Q: How does a small protein grip an exposed strand whose backbone needs hydrogen-bond partners and whose side chains mix charged lysines with greasy groups? That is the problem at this site on bacterial uricase.

The target sequence: MKLTLKKNAYGKNAVNLSKIIRHPNYHEFRQISVNVSLEGDFETAHTLGDNSKIVPTDTQKNTVYALAKEHFVDSIENFGLYLANYFITNNPQVSQATVHIIEHPWARMAFDGEPHHHAYVGGGSEKRTTTLVQTTEAIRVTSGIKDLLILKTTDSGFEGYVKDQYTTLKETADRIFATQCEANWVYTSHNLDFTSLFGKIRETLLKTFAHHKSLSVQQTLLAMGSAVLEENQEVSEISLIMPNKHHIPFNLEQFGMDNQNEIFIATDEPYGYITGTVTRE

The starting minibinder: SSRRRISIFRDFDAARRHVRRVVRRRLRRRGYDDFDDADRFLDGIFNFIRNTGGNVIFEFEVDGDDYILRYNYDEDDPDNDFFEFEYEDES

Backbone model:
């Protein structure tokens, strides 16, 4: 009977951290959730009960908090890179460190065009994300945006699809297109201005969504992904998830009223789960 | 054809019993009637999970059969902890 551990990974999820950076003229507030996962030569912990190679998960959690003081000063990518490198270089038994960070946005309050010194309002559903996978040989940086809620009221249709005896969906040349978009992209390097690139990529996604005349979600997904790769040479691959959030015209004719594409049922359940990956070569 | 099986458990002992039952059943189909080595192997995995206080992923093989066992840990609310067990069932 052959018994083999092919892979073991362990760590701590949802290390919830916030930080105040006190600049001379304002307070910066950051809020993140950090996941740490370590792989390596730990088999003797399972077979012999020898914990001498185990970095306790509580120690992993404490390390995230402690290192955030000096090393969470700019992008989540740079902090994640520091953490992944820290675990690899200080623990010879660790062959791979995976760090995932979600940043929850906060926006400074502003009055008469002046940002407040220390007061914030919540930034909505959108989150900035990164995943760092580091081995002794290589590092992969995958960053993204999650829960990006976007909508346009026109320049979107859906016609000419396959129909059968079970099809009740009506064709339209002009519909609301709404999606809670997730995008994840791979950087070609780990020495980049990640915050500037995030802003540029986000703007490209939004501009392409807004300006593209959509014949389908799939067509718009491809246009958005292609535009990101075309405009950002630092990105080698982007994956998009764009579930359609339906706004369905309400039948006002039953009340003797005309609905000139004005009144809709706003649904929260997505119709269709559309995903795609665009790569360079 | 093969079919991916996924089971979810909130209870440690329920997860352990199920994983042991599945592994023993598949070994028995191959003609084994002694499970002591497999049981000790699984006990080591579950003991590691019990003592770790964190998220754990195991990918392991028993006599050519592949398994994935995940433990999701919630330090703030242990009632949210759960196991996820996955294997391919040949039919």
């Amino acid at each position: 009977m052959k018994l083999t551990l092919k892979k073991n990974a362990y760590g701590k999820n949802a290390v919830n951290l916030s930080k105040i950076i006190r600049h001379p003229n304002y307070h910066e507030f950051r809020q993140i959730s950090v996941n740490v996962s370590l792989e390596g030569d730990f088999e003797t912990a399972h077979t012999l009960g020898d914990n001498s190679k185990i970095v306790p998960t509580d120690t992993q959690k404490n390390t995230v908090y402690a290192l955030a003081k000096e090393h969470f000063v700019d992008s989540i990518e740079n902090f994640g890179l520091y953490l992944a490198n820290y675990f690899i270089t200080n623990n010879p038994q660790v062959s791979q460190a995976t760090v995932h960070i979600i940043e929850h946005p906060w926006a400074r309050m502003a009055f008469d065009g002046e940002p407040h010194h220390h007061a914030y309002v919540g930034g909505g559903s959108e989150k900035r994300t990164t995943t760092l996978v580091q081995t002794t040989e290589a590092i992969r940086v995958t960053s993204g945006i999650k829960d990006l809620l976007i909508l346009k009221t026109t320049d979107s249709g859906f016609e000419g699809y396959v129909k059968d005896q079970y099809t009740t969906l009506k064709e339209t040349a002009d519909r609301i297109f709404a999606t809670q978009c997730e995008a994840n992209w791979v950087y070609t390097s780990h020495n980049l201005d990640f915050t500037s690139l995030f802003g540029k990529i986000r703007e490209t996604l939004l501009k392409t969504f807004a300006h593209h005349k959509s014949l389908s979600v799939q067509q718009t997904l491809l246009a958005m992904g292609s535009a990101v790769l075309e405009e950002n040479q630092e990105v080698s691959e982007i994956s998009l998830i764009m579930p359609n959030k339906h706004h369905i015209p309400f039948n006002l004719e039953q009340f003797g009223m005309d609905n000139q594409n004005e009144i809709f049922i706003a649904t929260d359940e997505p119709y269709g789960y559309i995903t795609g990956t665009v790569t360079r070569e | 054809s093969s079919r991916r099986r996924i089971s979810i458990f909130r209870d440690f002992d329920a997860a352990r019993r199920h994983v042991r039952r599945v592994v023993r059943r598949r070994l028995r189909r191959r003609g084994y009637d002694d499970f002591d080595d497999a049981d000790r192997f699984l006990d080591g995995i579950f003991n590691f999970i019990r003592n770790t206080g964190g998220n754990v992923i195991f990918e392991f093989e028993v006599d050519g059969d592949d398994y994935i066992l995940r433990y999701n840990y919630d330090e703030d609310d242990p009632d949210n902890d759960f196991f996820e067990f996955e294997y391919e069932d040949e039919s």

A: The binder lays its second strand alongside the target's, while its second helix covers nearby side chains. All structures and binding outcomes here are computed predictions, not measurements.

Q: Binder N55, in strand 2, pairs backbones with target G11 and hydrogen-bonds to N13. True or false: N55P is predicted to bind less well than the start.

A: True, it is modelled to bind less well, so the start remains the working design. Proline keeps the G11 pairing and touches N13, but loses the hydrogen bond there. That may be the cost, along with a lost salt bridge from binder E75 to target K61.

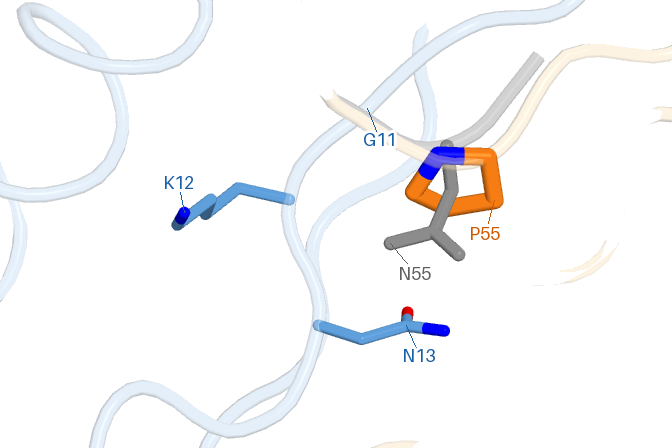
N55P beside target G11, K12 and N13, with the old side chain gray, the new one orange and target residues blue. Each close-up shows one of several predicted models, with close polar atoms joined by dashes; a bond that most other predictions lack is treated as absent in the text.

Q: Binder loop residue G54 only grazes target G11 and T57. Does G54T give better predicted affinity?

A: No, far poorer. Threonine reaches target Y10 and T57 and bonds to the G11 backbone, but binder T52 and G53 lose their backbone hydrogen bonds to the target. The turn probably needs glycine's small size or flexibility.

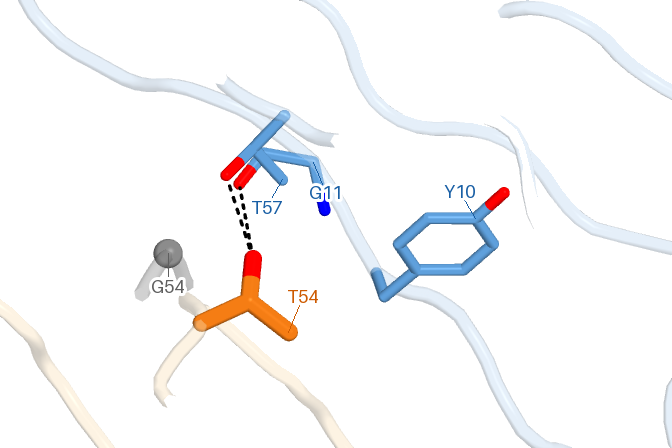
G54T with target Y10, G11 and T57.

Q: Binder F60, in strand 2, rests against target L5. Categorise F60M: affinity-enhancing, affinity-reducing or affinity-neutral.

A: Affinity-neutral in the prediction, and not kept. Methionine only brushes target T4, L5 and K6, suggesting that the ring's packing is dispensable.

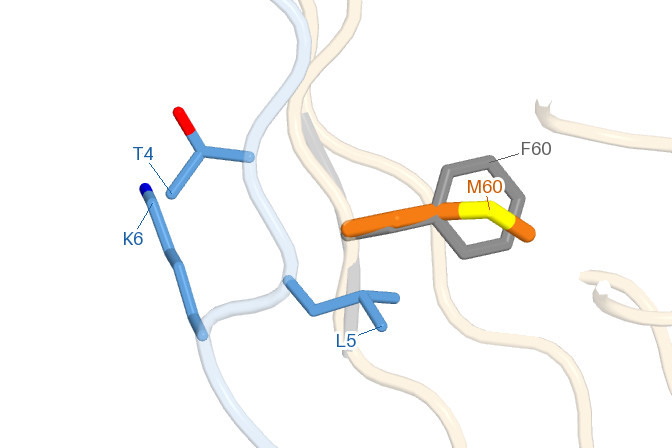
F60M with target T4, L5 and K6.

Q: Binder F41, in helix 2, covers target L3 and L5. Does F41H weaken or strengthen modelled binding?

A: It weakens it, so F41 stays. Histidine keeps the L3 contact but lets go of L5. A smaller, polar ring probably suits these leucines poorly.

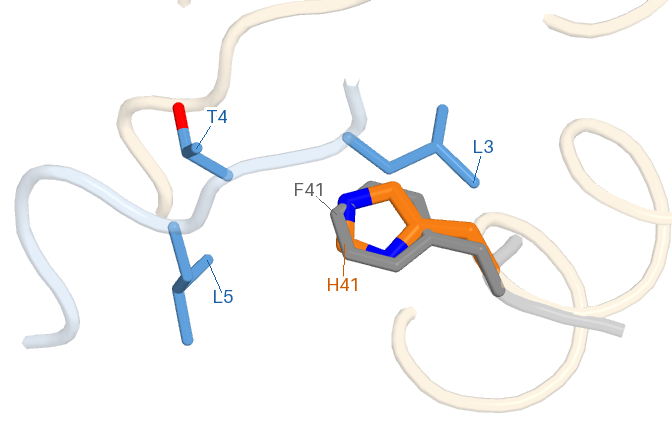
F41H with target L3, T4 and L5.

Q: Binder E59, in strand 2, pairs backbones with target K6 and K7, while binder loop residues D34 and Y73 skim target M1 and K12 respectively. In short, what is the expected effect of D34E/E59L/Y73F?

A: Essentially none, and the working design stands. Leucine preserves the pairing and lies against both lysines. The backbone may matter more than the charge at position 59.

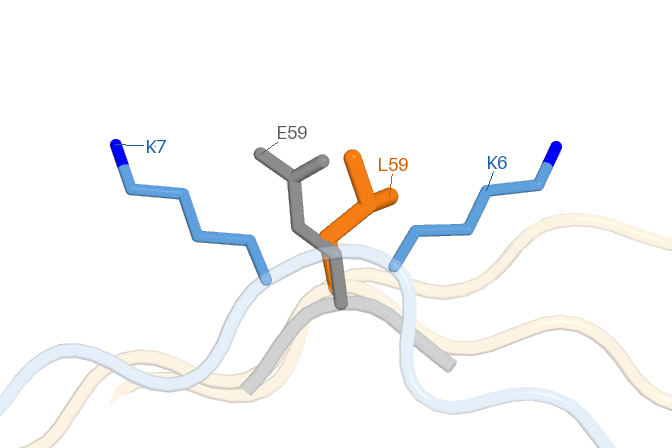
E59L with target K6 and K7.

Q: Binder F58, in strand 2, sits against target L5, N8 and H46. Would F58L count as affinity-maturing in the model?

A: Yes, predicted affinity improves, and this mutant becomes the working design. Leucine retains N8 and H46 but drops L5, so the contacts don't explain the gain. Perhaps a smaller side chain fits more easily.

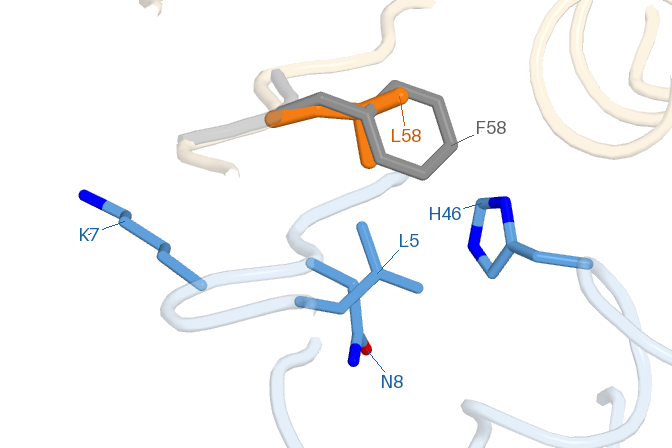
F58L with target L5, K7, N8 and H46.

Q: Binder E61, in strand 2, pairs with target T4 and forms a salt bridge with K6. In the binder's loops, Y32 touches target M1 and Y73 grazes target K12. True or false: Y32F/E61R/Y73L is predicted to bind less well than the working design.

A: True, and it is set aside. Arginine keeps the pairing but puts positive charge near target K6. Binder N55 also loses its bond to target N13, and binder E75 its bridge to target K61. Repulsion is plausible, though no edit is isolated.

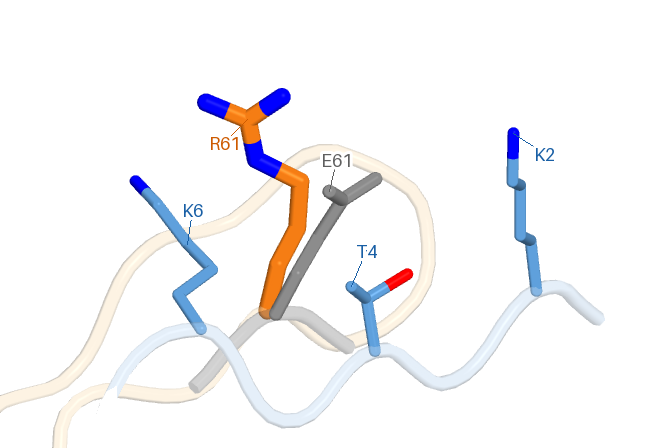
E61R with target K2, T4 and K6.

Q: Binder V56, in strand 2, lightly touches target A9 and Y10. Binder D66, in strand 3, forms a salt bridge to target K6, as binder loop residue E75 does to target K12 and K61. Does V56R/D66G/E75Q improve predicted affinity?

A: No, it is far poorer, and the mutant is dropped. No reliable bound arrangement emerges, so its contacts are unknown. Removing acids and adding arginine near so many lysines could hurt, as could losing valine itself.

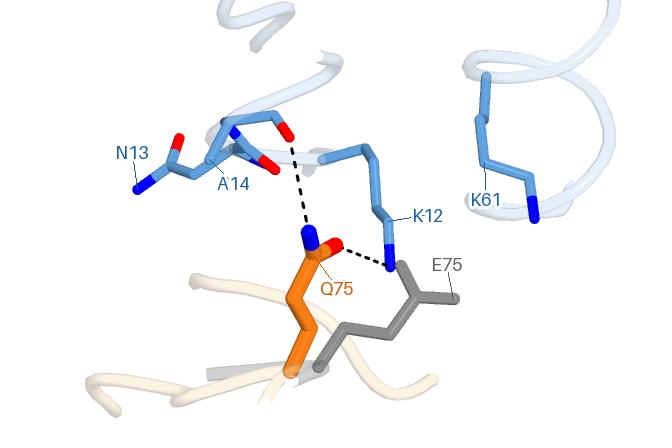
E75Q with target K12, N13, A14 and K61.

Q: Binder V56 skims target A9 and Y10, binder L58 meets target N8 and H46, and binder E61 bridges to target K6. How would you categorise V56W/L58H/E61Y?

A: Strongly affinity-reducing in the prediction, so it is not kept. Tryptophan meets target Y10, histidine hydrogen-bonds to target H46, and tyrosine lies against target K2 and K6. However, position 61 loses its salt bridge, binder E75 its bridge to target K12, and binder G53 its hydrogen bonds. Those losses may outweigh the gains, but no single edit can be blamed.

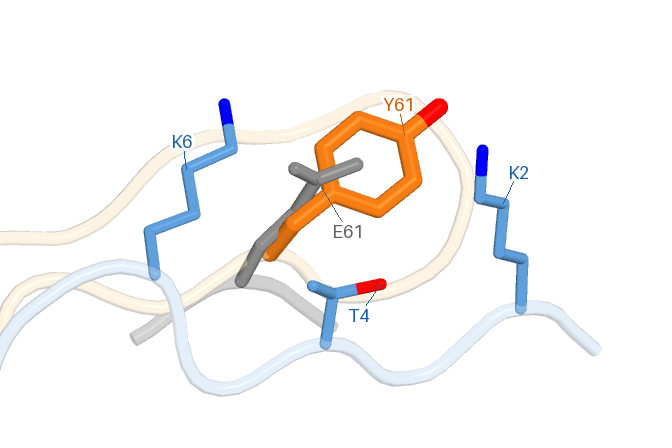
E61Y with target K2, T4 and K6.

Q: Binder loop residue D77 has no lasting contact with the target. Does D77N weaken or strengthen computed binding?

A: Neither; it holds steady, and D77 stays. Asparagine makes no lasting contact either, which is probably why.

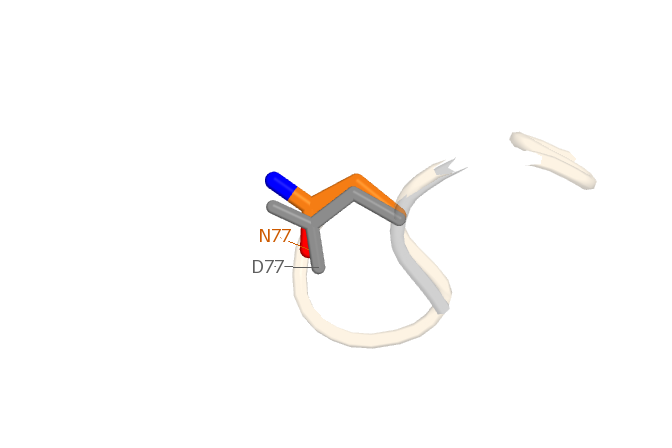
D77N, with no target residue near enough to draw.

Q: Briefly, what is expected of V56S alone, given the binder valine's faint contact with target A9 and Y10?

A: It is expected to diminish binding greatly, so valine stays. Serine grazes the same residues, but binder G53 loses its bond to target K12, and binder L58 leaves target H46. Valine's compact, branched, nonpolar shape may hold the strand in place, which would also fit the mutants containing arginine or tryptophan here.

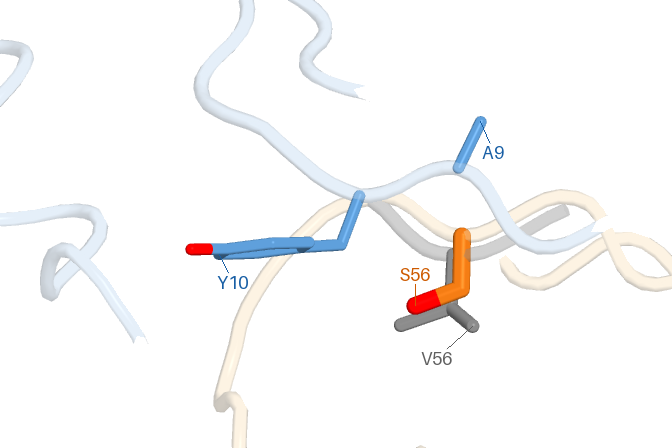
V56S with target A9 and Y10.

Q: Binder I57, in strand 2, pairs backbones with target A9. Would I57F be predicted to mature affinity?

A: No, modelled affinity stays flat, and the edit is not adopted. Phenylalanine keeps the pairing, and binder E59 gains contact with target K6. An interaction through the backbone presumably tolerates different side chains.

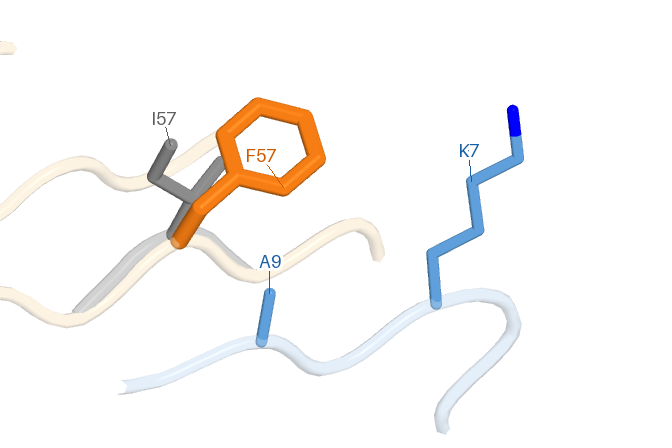
I57F with target K7 and A9.

Q: In binder helix 2, F41 now covers target L3, T4 and L5, and F48 nestles among target Y10, A45, H46 and I54. Binder E59 pairs with target K6 and K7. True or false: F41Y/F48Y/E59M lowers predicted binding.

A: True, so the working design is unchanged. Binder Y41 hydrogen-bonds to the target L5 backbone but packs only against L3, binder Y48 loses target Y10 and I54, and methionine keeps the pairing. The added hydroxyls may disturb nonpolar packing, though the edits' effects cannot be separated.

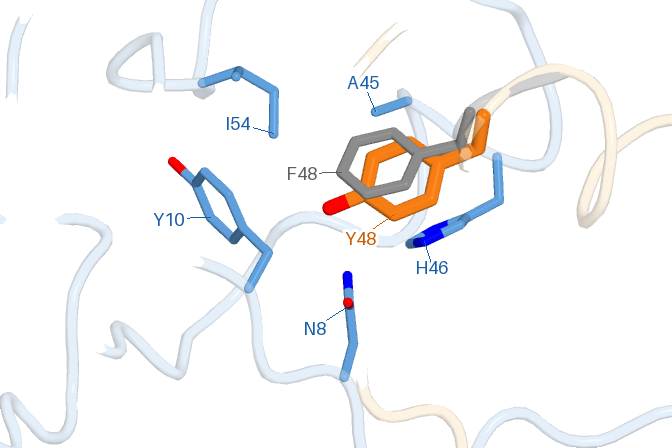
F48Y with target N8, Y10, A45, H46 and I54.

Q: Also in binder helix 2, I45 just reaches target H46, while T52 touches target Y10 and bonds through its backbone to T57. Binder I57 pairs with target A9. Does I45L/T52I/I57Y give better predicted affinity than the working design?

A: Yes, better, and these edits are carried forward. Binder L45 settles against target L5 and H46, binder I52 keeps threonine's contacts, and binder Y57 adds packing against target K7 while still pairing. Fuller nonpolar coverage is a likely reason, but the credit belongs to the set.

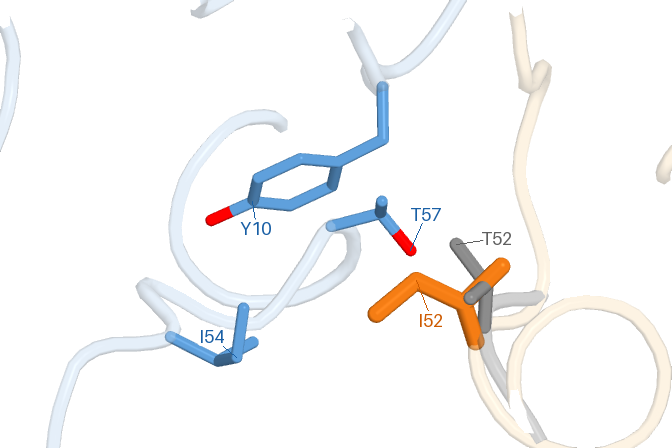
T52I with target Y10, I54 and T57.

Q: Which design is best overall?

A: The one carrying I45L/T52I/I57Y/F58L. It is predicted to bind far better than the start, with a confidently modelled interface.

Its sequence: SSRRRISIFRDFDAARRHVRRVVRRRLRRRGYDDFDDADRFLDGLFNFIRNIGGNVYLEFEVDGDDYILRYNYDEDDPDNDFFEFEYEDES

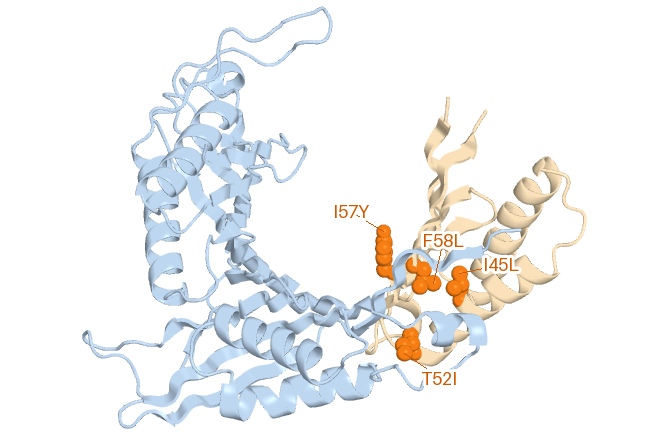
The whole final complex, with the target pale blue, the binder pale orange and the side chains changed by I45L/T52I/I57Y/F58L as orange spheres.

Q: What does this target want from a binder?

A: The predictions favor backbone pairing along target K2 to G11, through binder positions 55, 57, 59, 61 and 63. Leading into that strand, they favor glycine at 54, asparagine at 55 and valine at 56, with binder G53 bonded to target K12 and T57. Binder positions 57, 59 and 60 appear more forgiving.

They also favor fitted nonpolar side chains on the binder: F41 over target L3 and L5, F48 among target Y10, A45, H46 and I54, and leucine rather than phenylalanine at 58, with L45, I52 and Y57 favored as a group. The binder's acidic E61, D66 and E75 sit by target lysines and seem worth keeping, although they change only in combined mutants and E61 lacks its salt bridge in the best design.

The predictions argue against more polar rings over the greasy patches, positive charge beside the lysines, and treating binder G54 or V56 as free to change simply because they hardly touch the target.